Side-chain replacements in a minibinder against an N-acyl homoserine lactonase family protein

The target is an N-acyl homoserine lactonase family protein from Actinomycetes.

Target sequence: MSVTVNAIRVGRSENVPLAAAVYGSASDETIDIHMFMFVIEAAGTRVVVDTGTLAPEYVREHHPYAFVRAPEELPETALRECGVDPDDVDYVVNTHLHWDHCSNNALFRNARILVGRRELEYAIHPLPLHERAYEKLPGLQAPWMSAWDRTEAVSHEQEICPGVTVVPLPGHTPGSQGVLVETDAGRFLLAGDAIGVYENWDPHDWRKCVAPTIHTNLFECYDTFQFVADLDCEVIPSHDHRILDSPLFQGRRRDDVVAAG

Starting binder sequence: HLSEEESRDLLDAISALLAENPEDEEFLDAFFNMVKSFTGTKDDDPVTPEQQKALEDLADILKERYGLDATPDDLQDVVYYLLGLKRN

Modelled complex:
Amino acid sequence: MSVTVNAIRVGRSENVPLAAAVYGSASDETIDIHMFMFVIEAAGTRVVVDTGTLAPEYVREHHPYAFVRAPEELPETALRECGVDPDDVDYVVNTHLHWDHCSNNALFRNARILVGRRELEYAIHPLPLHERAYEKLPGLQAPWMSAWDRTEAVSHEQEICPGVTVVPLPGHTPGSQGVLVETDAGRFLLAGDAIGVYENWDPHDWRKCVAPTIHTNLFECYDTFQFVADLDCEVIPSHDHRILDSPLFQGRRRDDVVAAG
Amino acid sequence: HLSEEESRDLLDAISALLAENPEDEEFLDAFFNMVKSFTGTKDDDPVTPEQQKALEDLADILKERYGLDATPDDLQDVVYYLLGLKRN
Repeated sequence: MSVTVNAIRVGRSENVPLAAAVYGSASDETIDIHMFMFVIEAAGTRVVVDTGTLAPEYVREHHPYAFVRAPEELPETALRECGVDPDDVDYVVNTHLHWDHCSNNALFRNARILVGRRELEYAIHPLPLHERAYEKLPGLQAPWMSAWDRTEAVSHEQEICPGVTVVPLPGHTPGSQGVLVETDAGRFLLAGDAIGVYENWDPHDWRKCVAPTIHTNLFECYDTFQFVADLDCEVIPSHDHRILDSPLFQGRRRDDVVAAG
Repeated sequence: HLSEEESRDLLDAISALLAENPEDEEFLDAFFNMVKSFTGTKDDDPVTPEQQKALEDLADILKERYGLDATPDDLQDVVYYLLGLKRN
């Protein structure tokens, strides 16, 4: 059986300035920031990469920008519509522990939850400037903490199963990581926020990449860009709806072969 | 009991040691096991034997490997500070 990946949108933040995703952008353009969970099926193993956000009301109370979610984009609803029972997921990988990537970890009652060692360390005691992103705020416990009993630290590149490998991608956060997937369509990297939108990434020259605006270490961001370039893979940004045109997802949408746009 | 400032300072010291020693997985596990064992604790709950062991395991590592003399009682203050609990 080949490795397959589905992208499940669980909402979006609307009208976000491009400069909020692309460090130093002078553009007055706005974009929507899409929140995805990825479901990987590989050799009888099911892996979910990132778990999205809580409800729109919660998001609007604690975070900037208008967040919207259609009823079919509720995390459990969207998973079940794709034939995925959360209780049958073997692994969850959090690319990092910002609020929009880990808030539904508890939904996956039987999964081993893989988080970078440096990410767990930072999430517990972030710089004050980053406390909101980690939801370390007075009177608030970050939702991922309720699944701590199933959470495991990853310190190095780690193969989860044949064709599915967790790789460190530090810089956006200290313990940011991605998932490298080997498929019949080629090699793909689910990059998390190391590369949040295509505007961050130059596939021909890593020196021309542009760091995410939120970052903990700019040198690590560019070390990560060089590392990703050396992987010789197609990059799948975490927040860019244009990923749905990638060959990684086209086999799952074969009947809609020539979708507009 | 440590003051809030002393608890923060001790947490800062522990955090620095964790960052400086990424290869020491047992140290990370001891710290996270301590925090996990207190998740869901209320201010007035008595410390359970499992919680006490987690505090003691971390205290031993800090003392023996890193020369940091933090008692289990000090570490209880640290974890309460981290979780936003008040110690009576």

All structures and outcomes here are computed rather than measured, so real binding may differ.

1. Is the Leu18Pro mutant predicted to bind better or worse than the starting design? Result: worse; predicted binding drops. Leu18, in the binder's first helix, rests against target Glu121, whereas the proline mutant cannot be placed reliably on the target. Proline lacks the backbone NH that a helix uses for hydrogen bonding, so it may distort this segment. The starting sequence remains the working design.

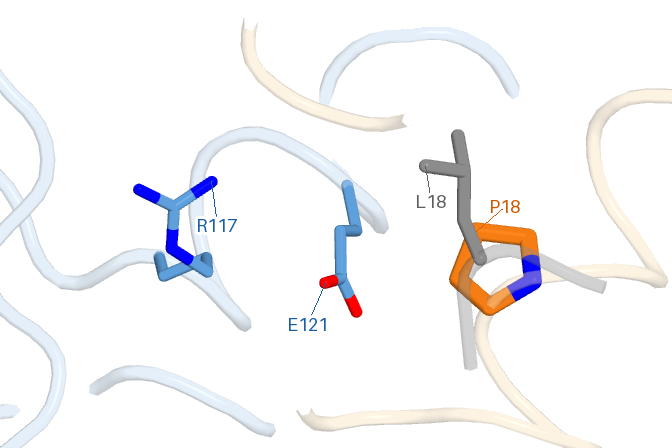
Leu18Pro near target Arg117 and Glu121, with the old side chain in gray, the new one in orange and target residues in blue. Here and below, any dashes link polar atoms that lie close in one sampled model; the discussion ignores those that don't recur across predictions.

2. Would Asp12Ala make the binder better? Result: probably not; predicted binding looks unchanged. Asp12, in the binder's first helix, hydrogen bonds to target His125, while alanine simply lies against that residue. Elsewhere, binder Leu83 gains contact with target Met145, and binder Leu82 loses contact with target Ile124. The gains may offset the losses, and the replacement is not kept.

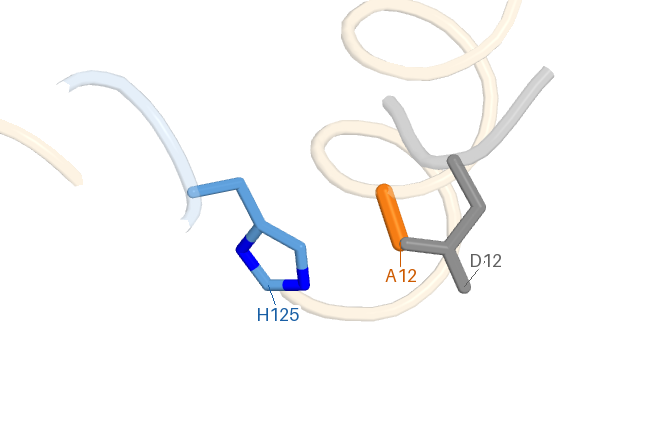
Asp12Ala beside target His125.

3. Can the Asp24Lys mutant out-bind the working design? Result: no, it is predicted to fall short. Asp24 sits in a binder loop and only grazes target Arg117; with lysine, no dependable bound arrangement emerges. Turning a negative charge positive near an arginine plausibly causes repulsion, even where direct contact is slight. Asp24 stays.

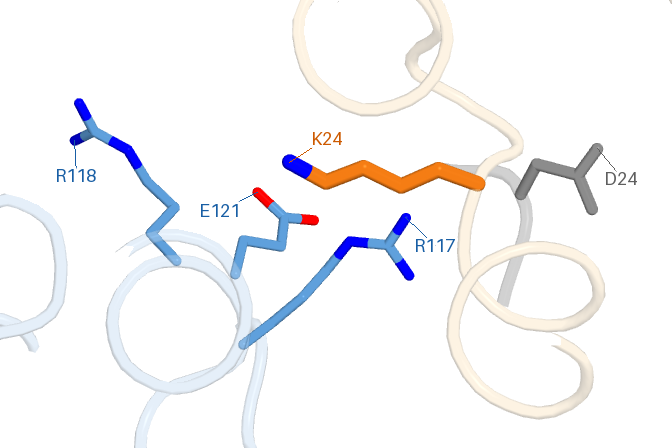
Asp24Lys laid onto the earlier design's pose, with target Arg117, Arg118 and Glu121.

4. With Leu28Ser, does the binder become less sticky toward the target? Result: no, it is predicted to become far stickier. Leu28, in the binder's second helix, leans on target Arg117, and serine forms a hydrogen bond to it instead. Binder Glu25 now lies against that arginine, forms a salt bridge with it and hydrogen bonds to target Ser155, while the backbone hydrogen bond from binder Pro22 to the arginine is lost. A small polar side chain probably leaves room for this charged target residue to meet suitable partners. The Leu28Ser mutant becomes the working design.

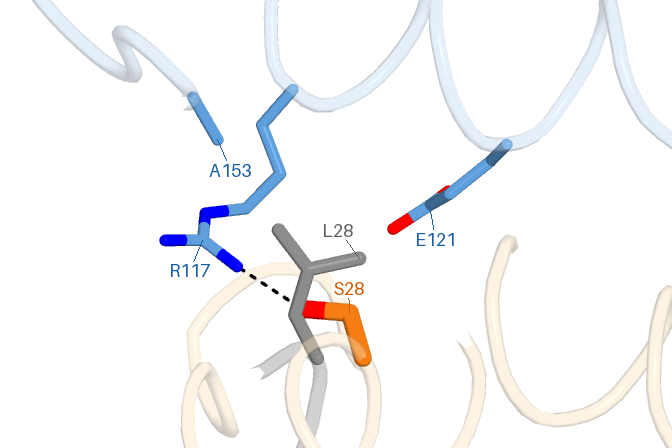
Leu28Ser with target Arg117, Glu121 and Ala153.

5. Should someone ordering the Ala19Arg mutant expect better or worse binding than from the working design? Result: neither; the prediction is about the same. Ala19, in the binder's first helix, just brushes target Glu121. Arginine could in principle pair with that glutamate, but it finds no lasting target contact. Binder Ser28 gains contact with the glutamate, to no evident benefit, and Ala19 stays.

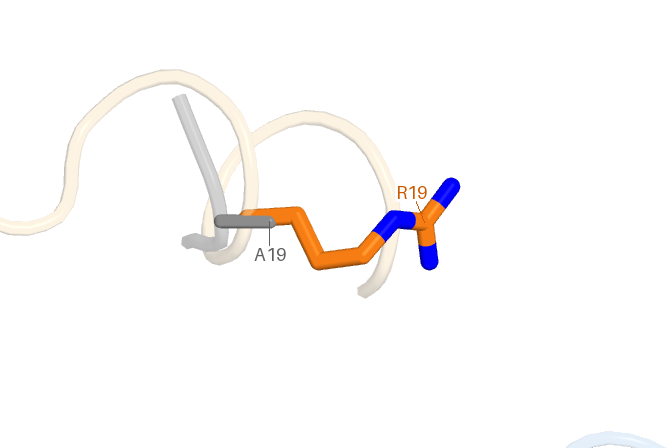
Ala19Arg, with no target residue close enough to be drawn.

6. Would Ser15Asn improve the binder? Result: probably not; it looks worse in the prediction. Ser15, in the binder's first helix, scarcely reaches target His125, while the larger asparagine sits against it. The added contact does not explain the decline, though partly burying an amide without a hydrogen bond could be costly. The working design keeps Ser15.

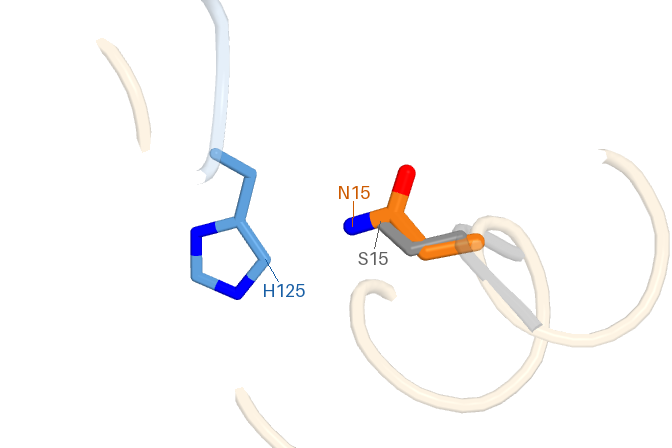
Ser15Asn beside target His125.

7. Can the Leu18Val mutant bind more tightly than the working design? Result: no, it is expected to tie. In the working design, binder Leu18 now makes only a glancing contact with target Glu121, and valine settles against that residue. This tolerance suggests that the earlier trouble with proline came from the backbone more than from losing leucine. Leu18 is retained.

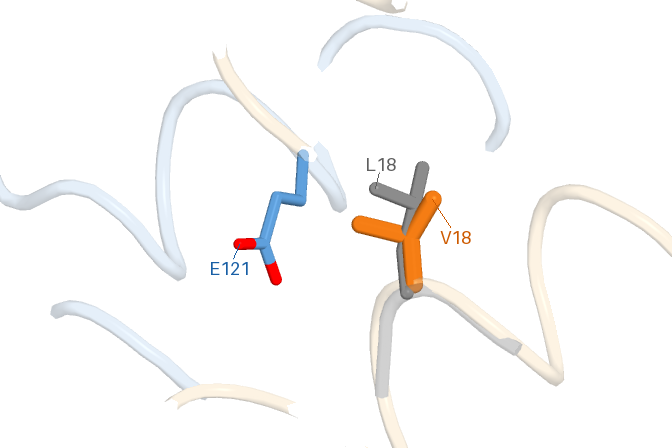
Leu18Val beside target Glu121.

8. Does Asp12Gln make the binder less sticky? Result: yes, less sticky, as modelled. Binder Asp12 hydrogen bonds to target His125, but the longer, neutral glutamine holds no consistent target contact. Binder Thr39 meanwhile gains contact with target Met145. Losing touch with the histidine may matter, since alanine kept a contact and tied, although in an earlier working design. The replacement is dropped.

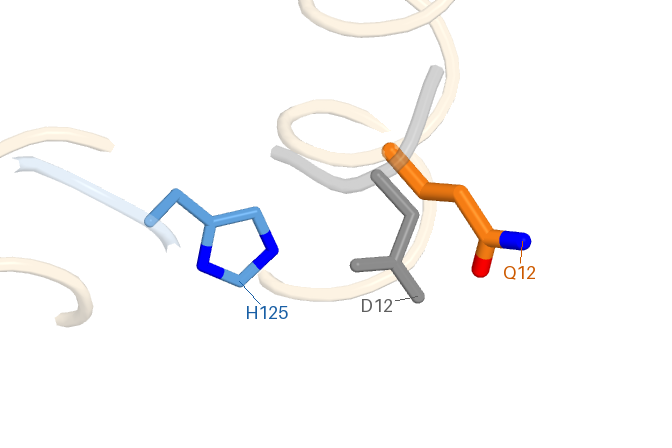
Asp12Gln with target His125.

9. Is the Asp12Ser mutant expected to bind better or worse than the working design? Result: worse; computed binding drops. Like aspartate, serine hydrogen bonds to target His125, but binder Val35 loses contact with target Ile124. Because alanine tied without the hydrogen bond and serine does worse with it, that bond alone cannot explain the results at this position. Asp12 stays.

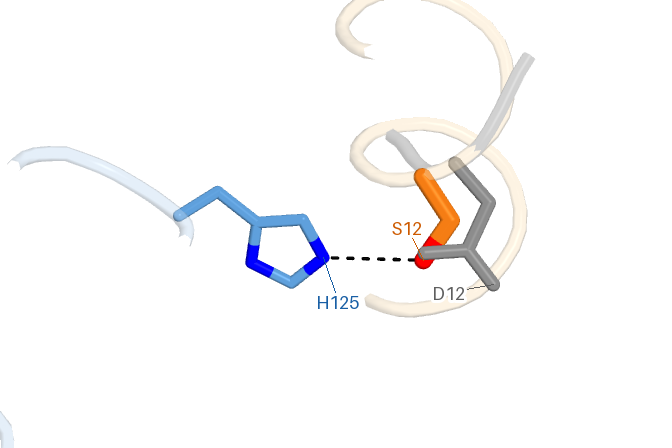
Asp12Ser beside target His125.

10. Would Ser28Trp make a better binder? Result: probably not; predicted binding looks far worse. Binder Ser28 hydrogen bonds to target Arg117, whereas tryptophan presses against target Arg117, Leu120, Glu121 and Ala153, and the binder shifts position. Binder Glu25 loses its packing and salt bridge with the arginine, while binder Pro22 regains its backbone hydrogen bond to it. At target His125, binder Asp12 and Ser15 gain packing and binder Leu11 loses it. The bulky ring appears to disrupt the polar network that serine allows, despite touching more of the target. Ser28 is kept.

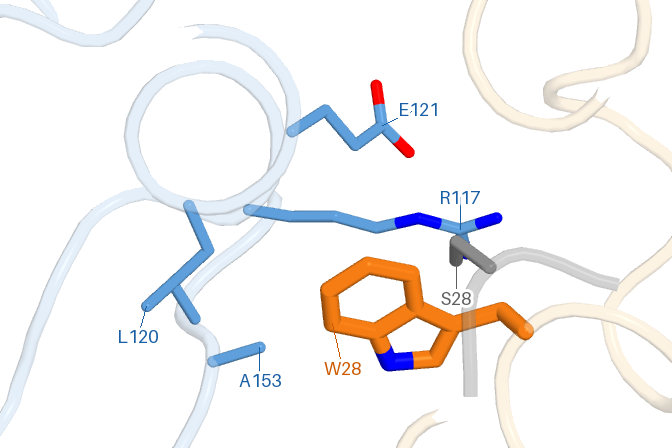
Ser28Trp with target Arg117, Leu120, Glu121 and Ala153.

11. Can the Leu83Ile mutant out-bind the working design? Result: no, the prediction is a tie. Leu83, in the binder's fourth helix, only skims target Met145, and isoleucine makes no persistent target contact. There was probably little to lose in exchanging these similarly sized nonpolar side chains. The working design is unchanged.

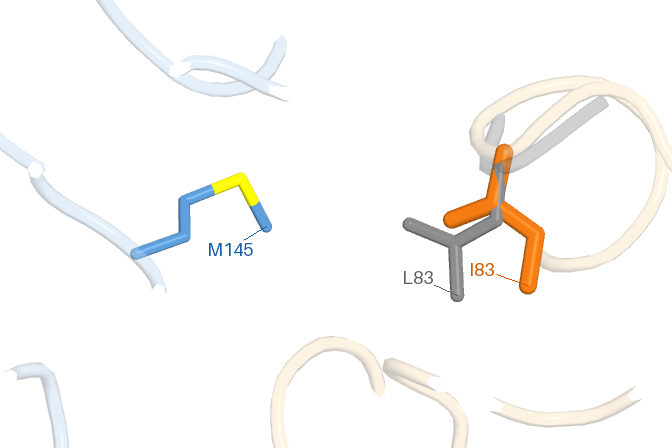
Leu83Ile near target Met145.

12. With Leu83Tyr, does the binder lose stickiness toward the target? Result: no, it is expected to become stickier. Where binder Leu83 hardly reaches target Met145, tyrosine rests on Leu140 in a target loop. Binder Leu82 trades a backbone hydrogen bond to target Lys136 for one joining its backbone to that of target Leu140. Farther away, target Glu121 gains packing from binder Leu18 and a hydrogen bond from binder Ser28. The aromatic ring may help seat the fourth helix against the loop. The working design now carries Leu28Ser+Leu83Tyr.

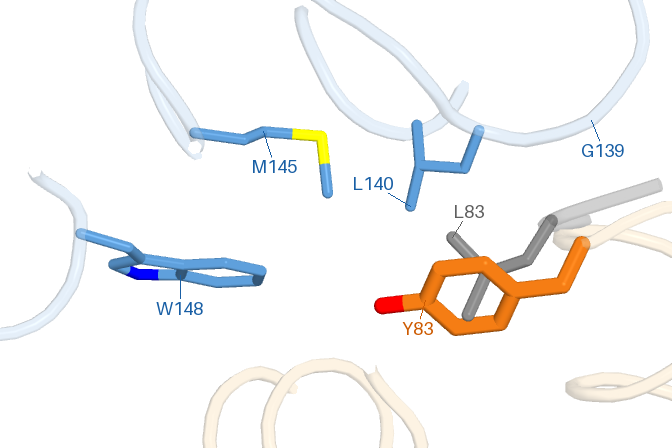
Leu83Tyr with target Gly139, Leu140, Met145 and Trp148.

13. Should the Leu11His mutant bind better or worse than the working design? Result: worse; modelled binding weakens. Leu11, in the binder's first helix, lies against target His125, and histidine keeps that contact while adding a hydrogen bond. Binder Tyr81 and Leu82 also meet target His125, the tyrosine with a hydrogen bond. However, hydrogen bonds vanish between binder Asp12 and target His125, binder Ser28 and target Glu121, and the backbones of binder Leu82 and target Leu140. The new contacts seem to displace more useful ones, and Leu11 stays.

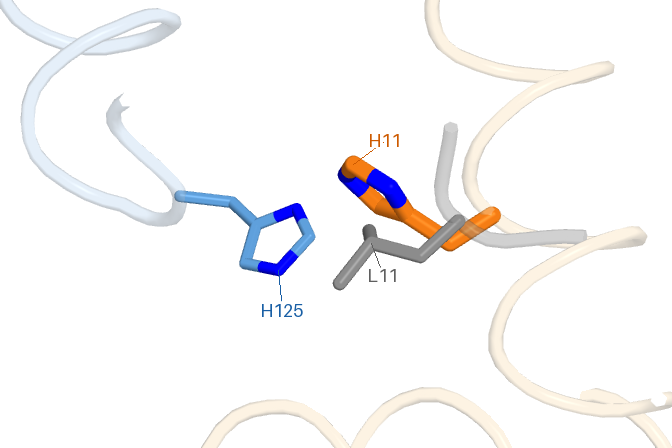
Leu11His beside target His125.

14. Would Lys36Arg improve the binder? Result: probably not; computed binding looks unchanged. Lys36, in the binder's second helix, lies along target Trp148 and Asp149 and forms a salt bridge with the aspartate. Arginine retains only the tryptophan contact. The salt bridge may contribute little, or the preserved positive charge may suffice. The replacement is not carried forward.

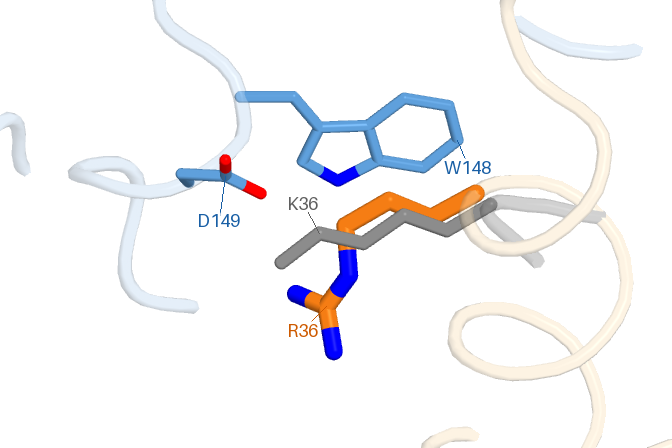
Lys36Arg with target Trp148 and Asp149.

15. Can the Phe32Asp mutant bind more strongly than the working design? Result: no, it is predicted to fall far short. Phe32, in the binder's second helix, nestles among target Arg117, Leu120, Glu121 and Ile124. With aspartate, the binder has no convincing placement on the target. The replacement probably removes a broad nonpolar contact while putting a negative charge beside hydrophobic residues and a glutamate. Phe32 stays.

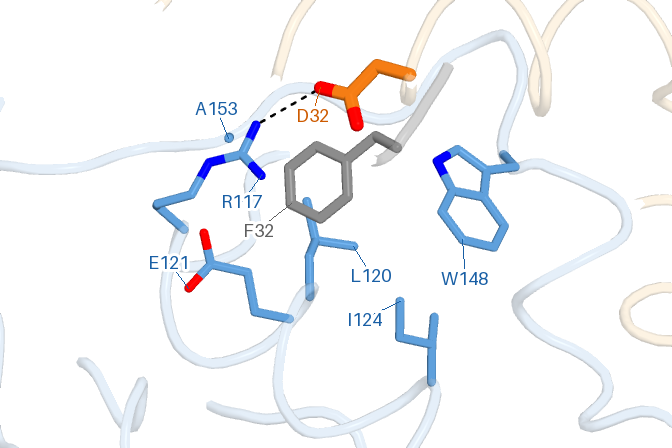
Phe32Asp with target Arg117, Leu120, Glu121, Ile124, Trp148 and Ala153.

The best design overall is Leu28Ser+Leu83Tyr, which has a confidently modelled interface and is predicted to bind far better than the starting design.

Final binder sequence: HLSEEESRDLLDAISALLAENPEDEEFSDAFFNMVKSFTGTKDDDPVTPEQQKALEDLADILKERYGLDATPDDLQDVVYYLYGLKRN

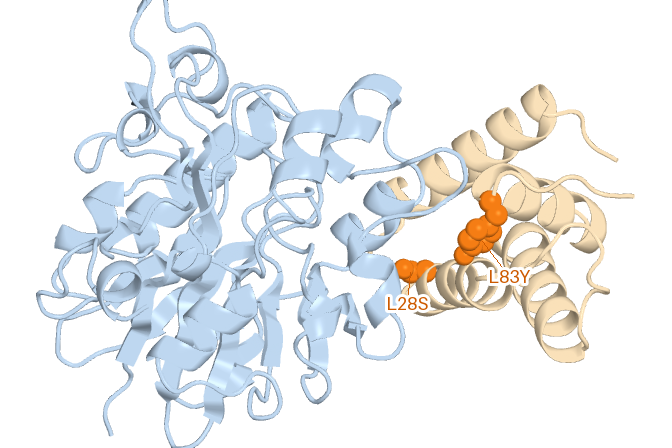
The whole final complex, with the target in pale blue, the binder in pale orange and the Leu28Ser+Leu83Tyr side chains as orange spheres.

For this target, the predictions favor a nonpolar patch bordered by well-placed polar groups. Binder Phe32 covers the target helix around Leu120 and Ile124. Binder Phe31, Val35 and Leu82 also meet that isoleucine, although their individual contributions are untested. Beside target Arg117, the preference is for a small hydrogen-bonding residue, binder Ser28, with the acidic binder residues Glu25 and Asp29 supplying salt bridges. At binder position 83, tyrosine reaching target Leu140 is favored over leucine or isoleucine.

Around target His125, no tested replacement improves on the binder's nonpolar Leu11, acidic Asp12 and small Ser15. The binder tolerates valine at 18 and arginine at 19 or 36, without predicted gain. The predictions argue against proline at binder position 18, lysine at 24, bulk at 28 and aspartate at 32, as well as histidine at 11, glutamine or serine at 12 and asparagine at 15. They favor new contacts that leave the nonpolar patch and the polar network around target Arg117 and Glu121 intact.